A nanobody against phenylphosphate carboxylase subunit delta

The surface covered by this nanobody was a patch of helices, flanked by loops and strands, on phenylphosphate carboxylase subunit delta from Gemmatimonadota. It mixed charged side chains with hydrophobic ones and stretches of exposed backbone. Every structure and outcome here came from computation, so better and worse refer to predictions and never to measured binding.

The target sequence: MSSISAESARKVRVVLLDVDGVMTDGGLYYSASDRGEAEGRRFHVHDGLAVHMLRRAGVEVAVVSGKISAPVRKRAESLGIVEIHQVSAFGKLEAVDGILRRLGATWDEAAFLADDLADLPVLREVGLPAAVANAVPEVREAAGWLGEVPGGAGAVREFAEALLKGRGEWASLVEGYVAECVEHWRSKQGE

The starting nanobody: QVQLQESGGGLVQSGGSLRLSCAASRNISRFYEIGWYRQAPGNQRELVASITDYGLTIYVDSVKGRFTISRDIAENTVYLQMNSLNPEDTAVYYCKGSFKRFGKESDYWGKGTQVTVSS

Structure prediction before any mutation:
Amino acid sequence: MSSISAESARKVRVVLLDVDGVMTDGGLYYSASDRGEAEGRRFHVHDGLAVHMLRRAGVEVAVVSGKISAPVRKRAESLGIVEIHQVSAFGKLEAVDGILRRLGATWDEAAFLADDLADLPVLREVGLPAAVANAVPEVREAAGWLGEVPGGAGAVREFAEALLKGRGEWASLVEGYVAECVEHWRSKQGE
Amino acid sequence: QVQLQESGGGLVQSGGSLRLSCAASRNISRFYEIGWYRQAPGNQRELVASITDYGLTIYVDSVKGRFTISRDIAENTVYLQMNSLNPEDTAVYYCKGSFKRFGKESDYWGKGTQVTVSS
């Protein structure tokens, strides 16, 4: 697993995620009925905890996706993600700039985790461009961090762990999570 | 601008029940912890129960087995079911949501709802 230097990791205040091929394996599920079409996505549960840990560390998480999708919005909202932007490839630069301005963060303080050509314009501007294992060659070349886990299989977890280890915070976040689980269990004993 | 609004307080006889609600103006999963606190006259505000973004619940000893905290993410609401109330539960109950951004802790408090338990 690739490491992220302490200097680079501490600069990152915002993690921006593509969805298809990053949070998912890129697969789409379609169904059709008299009332219209429905589509689905499969998300990895390890990525969910990773988003919570990033937020616990004070790192903001945002979604920037190329397709409007109700499952994506529902997933992101369940994880406490406020910035959810479903825009075209040309719209991604403007969306990211807007996110950064609203948060009071700079492009150098942003990481973007991507798999495909549509994200290259953003990847070339962020302080920490990151690629999942299934990323196309051009995205891999642009990346300052390259993962070994494919999208939909825990790639977001892999990146979050590398980032939080670079910040020196991973071990304490894990211990905090364990302590909360134990306290939850103990606070219910004796009922 | 996150706003929290409590409801469900009132007057109840000893042994009775109340259900408090805390409605959030934004996605409640944004908070890494949201909980209920209470303050009786002359006392400091104290934790009653909390629920984390992982869904883990924590209760103080004085309310274990009598109170239940829960949340409804779809309705952006956290509940406190209070059973077997006694006069010592009389207080203003506050909802608190906590989040962290860029290393800075931020807490949001509701305005409170009065719970009065008569003997």

Both chains are numbered sequentially, with no antibody numbering scheme. At the start, the binder's CDR1 lay against the target's R55, R56, E77 and S78. CDR2 reached from the target's L49 and H52 to the helix running through Y177 and S187, while CDR3 met the target's R13, G58, E60 and L103. A script chose the mutations, all in the binder, and each variant was built on the running best and compared with it.

The opening variant combined S29K, L56T and K100Y, one mutation in each CDR, and was predicted to bind far more weakly. The binder's S29 had hydrogen bonded to the target's R55 and S78, L56 had rested on the target's E180, C181 and H184, and K100 on its G58. The variant had no reliable modelled position, leaving the cause open.

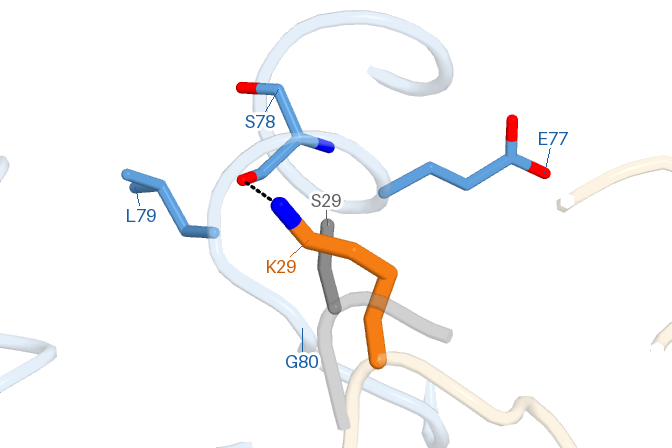
S29K beside the target's E77, S78, L79 and G80, with the old side chain gray, the new one orange and target residues blue. Each close-up shows one of several predicted models, with close polar atoms joined by dashes; the discussion ignores those that don't recur across predictions.

T57Y in CDR2 with R101Y in CDR3 was predicted to diminish binding sharply. The binder's T57 had made hydrogen bonds with the target's H184 and S187, and R101 a salt bridge with the target's E60. Either bulky ring might have disturbed these, but the complex was too uncertain to tell.

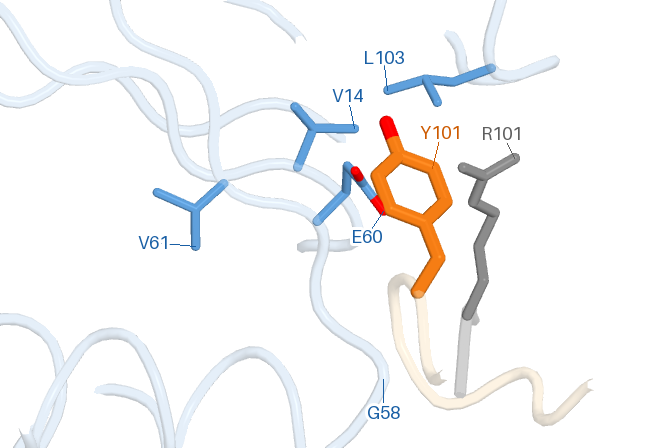
R101Y, laid onto the earlier design's pose, near the target's G58, E60 and L103.

Pairing R30Y in CDR1 with F102L in CDR3 left predicted binding about the same, and neither was kept. The tyrosine lost the salt bridge to the target's E60 but retained contacts with its R55 and V82. The leucine gave up the target's V14 while still touching R13 and L103. That salt bridge therefore seemed dispensable.

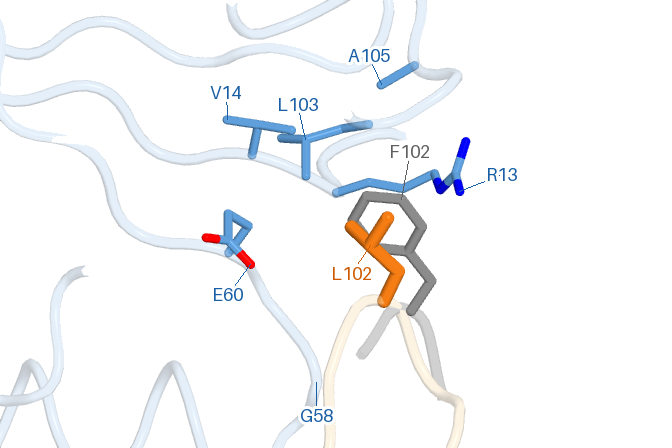
F102L among the target's R13, V14, G58 and L103.

With Y32G, T52L and Y54W, the nanobody was predicted to bind much more weakly. The binder's Y32 had leaned on the target's R56, T52 had only grazed the surface, and Y54 had nestled among the target's L49, H52, R56 and Y177. Removing one ring and enlarging another could have spoiled that fit, though no trustworthy arrangement emerged.

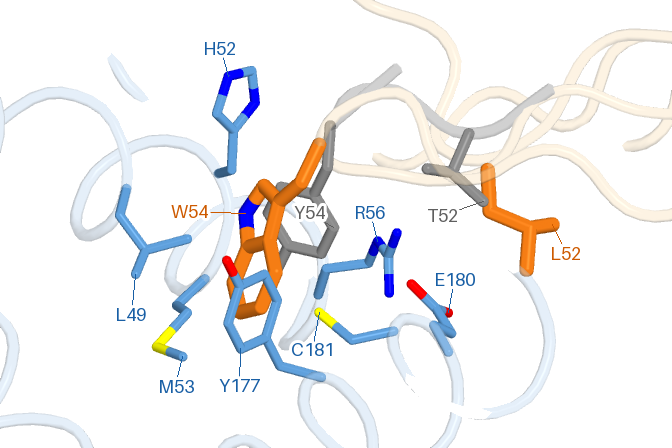
Y54W and T52L, laid onto the earlier design's pose, near the target's L49, H52, R56 and Y177.

K100V alone was predicted to diminish binding greatly. The binder's lysine had lain against the target's G58, and with valine the nanobody could not be placed convincingly. Valine branches close to the backbone, which may have been awkward here.

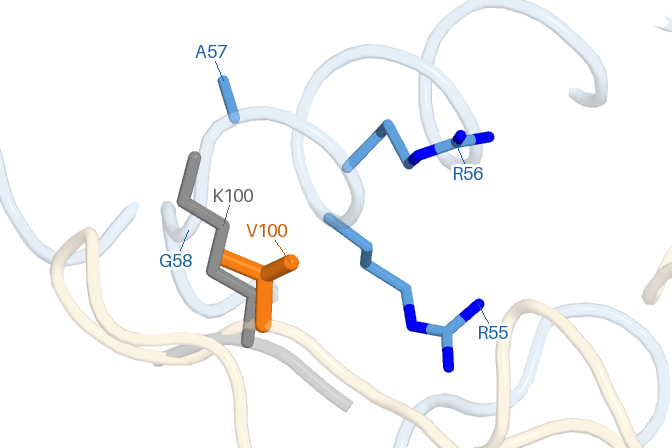
K100V near the target's R55, R56, A57 and G58.

K100Y, now on its own, was also predicted to bind far more weakly, again with no dependable pose. A rigid ring may have fitted poorly beside the target's G58. This mutation could by itself have accounted for the opening result, so S29K and L56T remained unjudged.

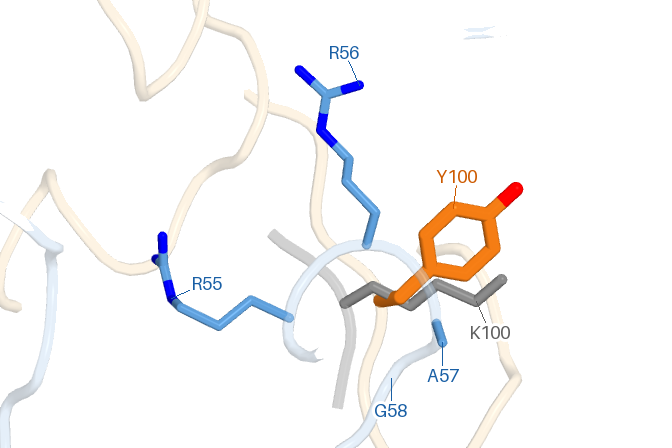
K100Y near the target's R55, R56, A57 and G58.

Next came R30Y, K100L and R101N, together predicted to diminish binding. They removed both binder arginines that had paired with the target's E60 and put another branched side chain at position 100. With the binding geometry unresolved, those explanations could not be separated.

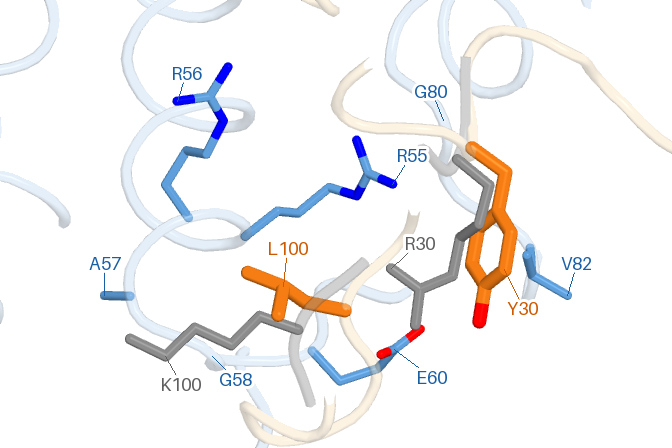
R30Y and K100L near the target's R55, G58, E60 and V82.

R30K, Y32W and I58F made little difference to predicted binding and were set aside. The new lysine lacked the salt bridge to the target's E60, and the tryptophan stayed on the target's R56. In CDR2, phenylalanine spread beyond the target's E183 to E180, H184 and S187, so broader contact did not guarantee a net gain.

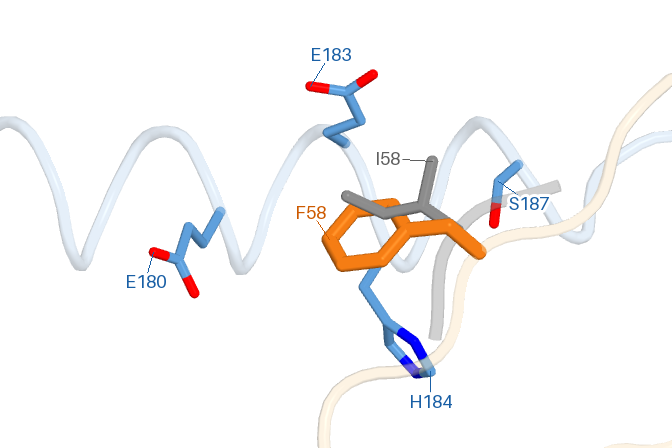
I58F against the target's E180, E183, H184 and S187.

Y32F with R101K was predicted to boost binding, and this variant became the running best. Without its hydroxyl, the binder's ring at 32 lay against both R55 and R56 of the target, whose flat charged ends and hydrocarbon stems can suit an aromatic partner. K101 traded the salt bridge to the target's E60 for contact with its L103. The binder's T52 and Y59 also gained contacts, with the target's E180 and K188 respectively. Neither mutation could be credited alone.

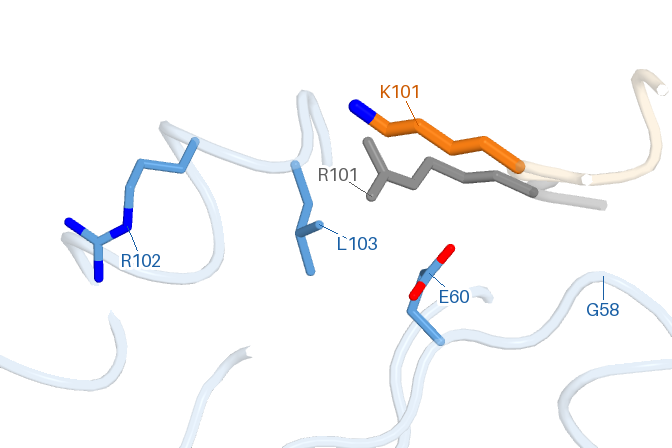
R101K near the target's G58, E60 and L103.

F32W was then predicted to diminish binding severely. Where phenylalanine had covered the target's R55 and R56, tryptophan yielded no credible complex. Size alone was an incomplete explanation, since tryptophan had been tolerated alongside R30K and I58F. Its effect apparently depended on the rest of the binder.

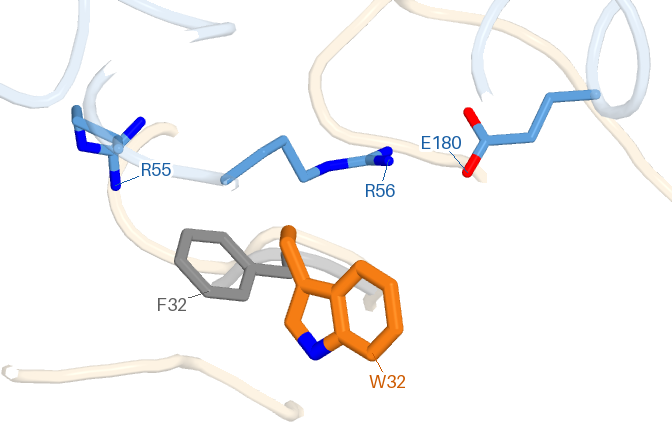
F32W near the target's R55, R56 and E180.

The CDR1 variant N27M was predicted to bind more tightly and took over as the running best. Asparagine had hydrogen bonded to the backbone of the target's E77, whereas methionine lay across E77, G80 and V82. The binder's S29 now bonded to that E77 backbone, and R30 to the backbone of the target's G80. A flexible hydrophobic side chain probably suited this patch, while its neighbours met the polar needs.

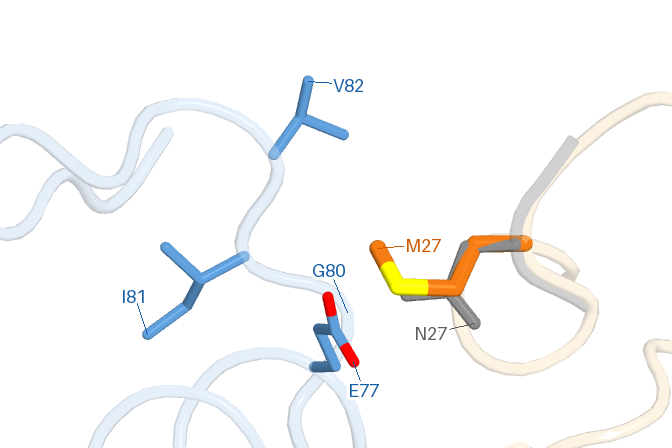
N27M against the target's E77, G80, I81 and V82.

K100A left predicted binding essentially unchanged and was not adopted. In the running best, the lysine had hydrogen bonded to the backbone of the target's R56, while alanine merely brushed the target's E60. This suggested that the earlier trouble at position 100 came from shape more than lost charge, although the background had changed.

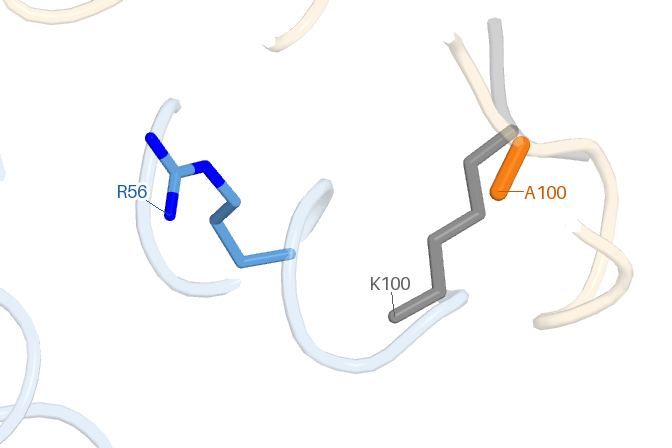
K100A near the target's R56.

Y54H, Y59Q and K101H together were predicted to diminish binding heavily. The smaller ring at 54 kept the target's H52 and Y177 but lost L49, R56 and E180. Glutamine at 59 scarcely reached the target's S187 and K188, which tyrosine had engaged. H101 left the target's L103 and hydrogen bonded to E60, but the thinning of CDR2 contacts plausibly outweighed that bond.

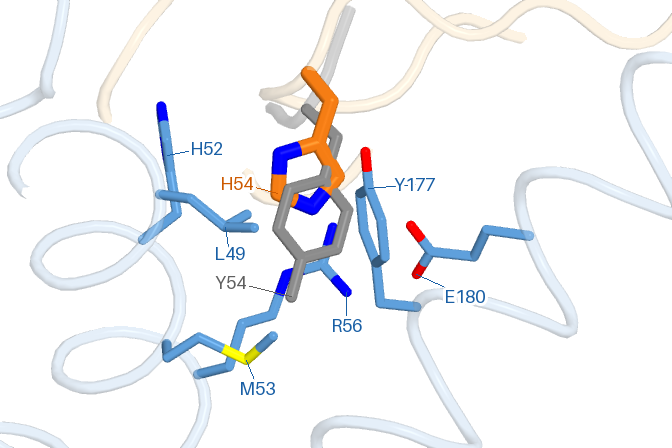
Y54H among the target's L49, H52, R56 and Y177.

A variant carrying F32Y and K100A was predicted to bind much more weakly. The tyrosine touched the target's R56 but no longer R55, and alanine lost the lysine's hydrogen bond to R56. Because K100A alone had been neutral, the restored hydroxyl was the likely cause, at least in this pairing.

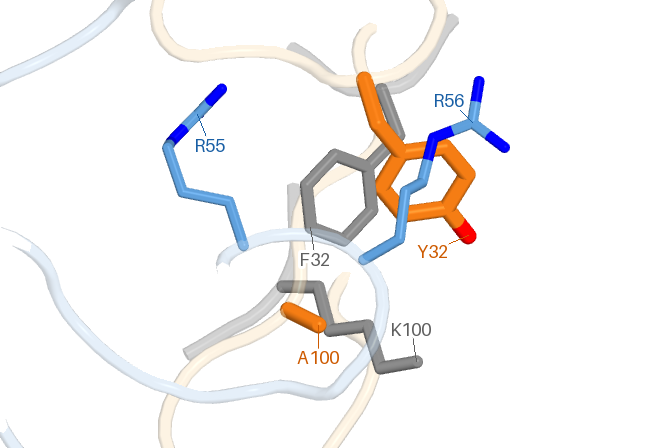
F32Y and K100A beside the target's R55 and R56.

F99Y in CDR3 had no appreciable effect on predicted binding, so the running best stood. Neither ring touched the target consistently, which probably left the added hydroxyl with little to do.

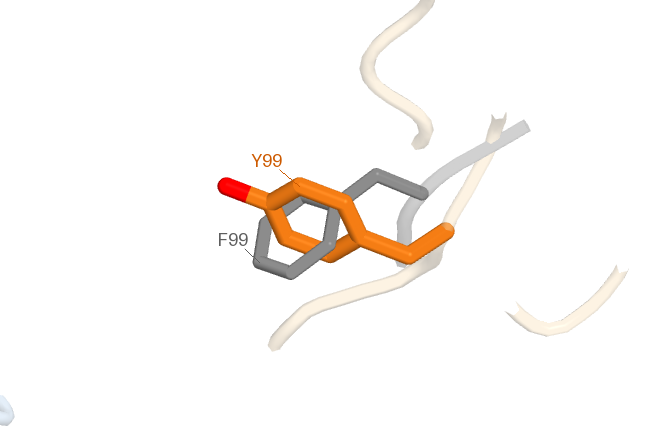
F99Y, with no target residue close enough to be drawn.

With S29A, predicted binding again held level, and the serine stayed. Alanine exchanged a hydrogen bond to the backbone of the target's E77 for contact with its S78, suggesting that the hydroxyl was optional.

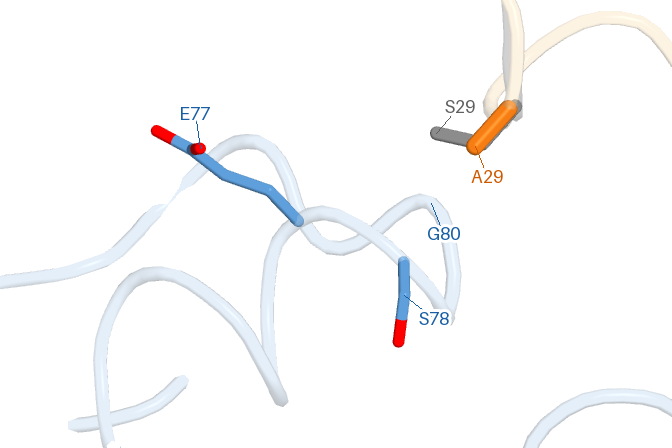
S29A near the target's E77, S78 and G80.

I58F, K100A and K101I were jointly predicted to boost binding, giving a new running best. The binder's F58 added the target's E180 to contacts with E183 and H184, A100 sat almost clear, and I101 moved from the target's L103 onto E60. Nonpolar groups resting on the stems of glutamates may have helped. K100A had been neutral alone and I58F had appeared in a neutral combination, but the gain could not be assigned to one mutation.

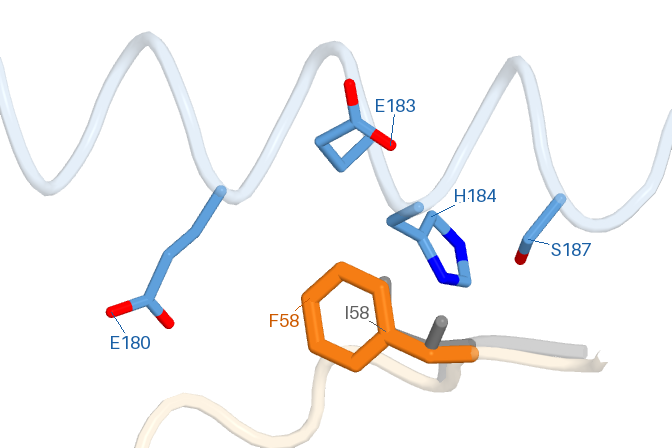
I58F against the target's E180, E183, H184 and S187.

That variant was the best overall. Carrying N27M, Y32F, I58F, K100A and R101I, it had a confidently modelled interface and was predicted to bind far more tightly than the starting nanobody.

Its sequence: QVQLQESGGGLVQSGGSLRLSCAASRMISRFFEIGWYRQAPGNQRELVASITDYGLTFYVDSVKGRFTISRDIAENTVYLQMNSLNPEDTAVYYCKGSFAIFGKESDYWGKGTQVTVSS

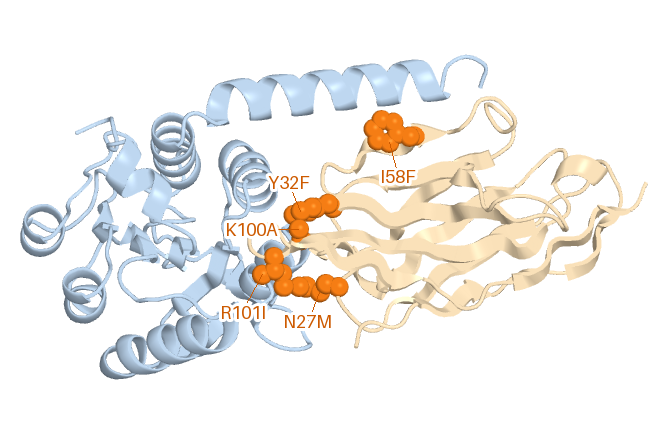
The whole final complex, with the target pale blue, the binder pale orange and side chains that differ from the start as orange spheres.

What did this target want? In CDR1, the predictions favored methionine at 27 over the target's E77, G80 and V82, the one gain traced to a single mutation, and phenylalanine at 32 against its R55 and R56. Serine or alanine served at binder position 29.

In CDR2, the favored design kept D53 paired with those target arginines and Y54 among the target's L49, H52 and Y177. The binder's L56, T57, F58 and Y59 lined the target's helix from E180 to K188 with packing and hydrogen bonds, though none was tested alone. In CDR3, the predictions accepted lysine or alanine at 100, isoleucine at 101, and phenylalanine or leucine at 102 against the target's R13 and L103.

The predictions argued against valine or tyrosine at binder position 100, against replacing F32 with tyrosine or tryptophan in the later designs, and, more tentatively, against shrinking the CDR2 tyrosines. Despite this surface's many charges, they favored well-fitted nonpolar side chains over preserving every salt bridge.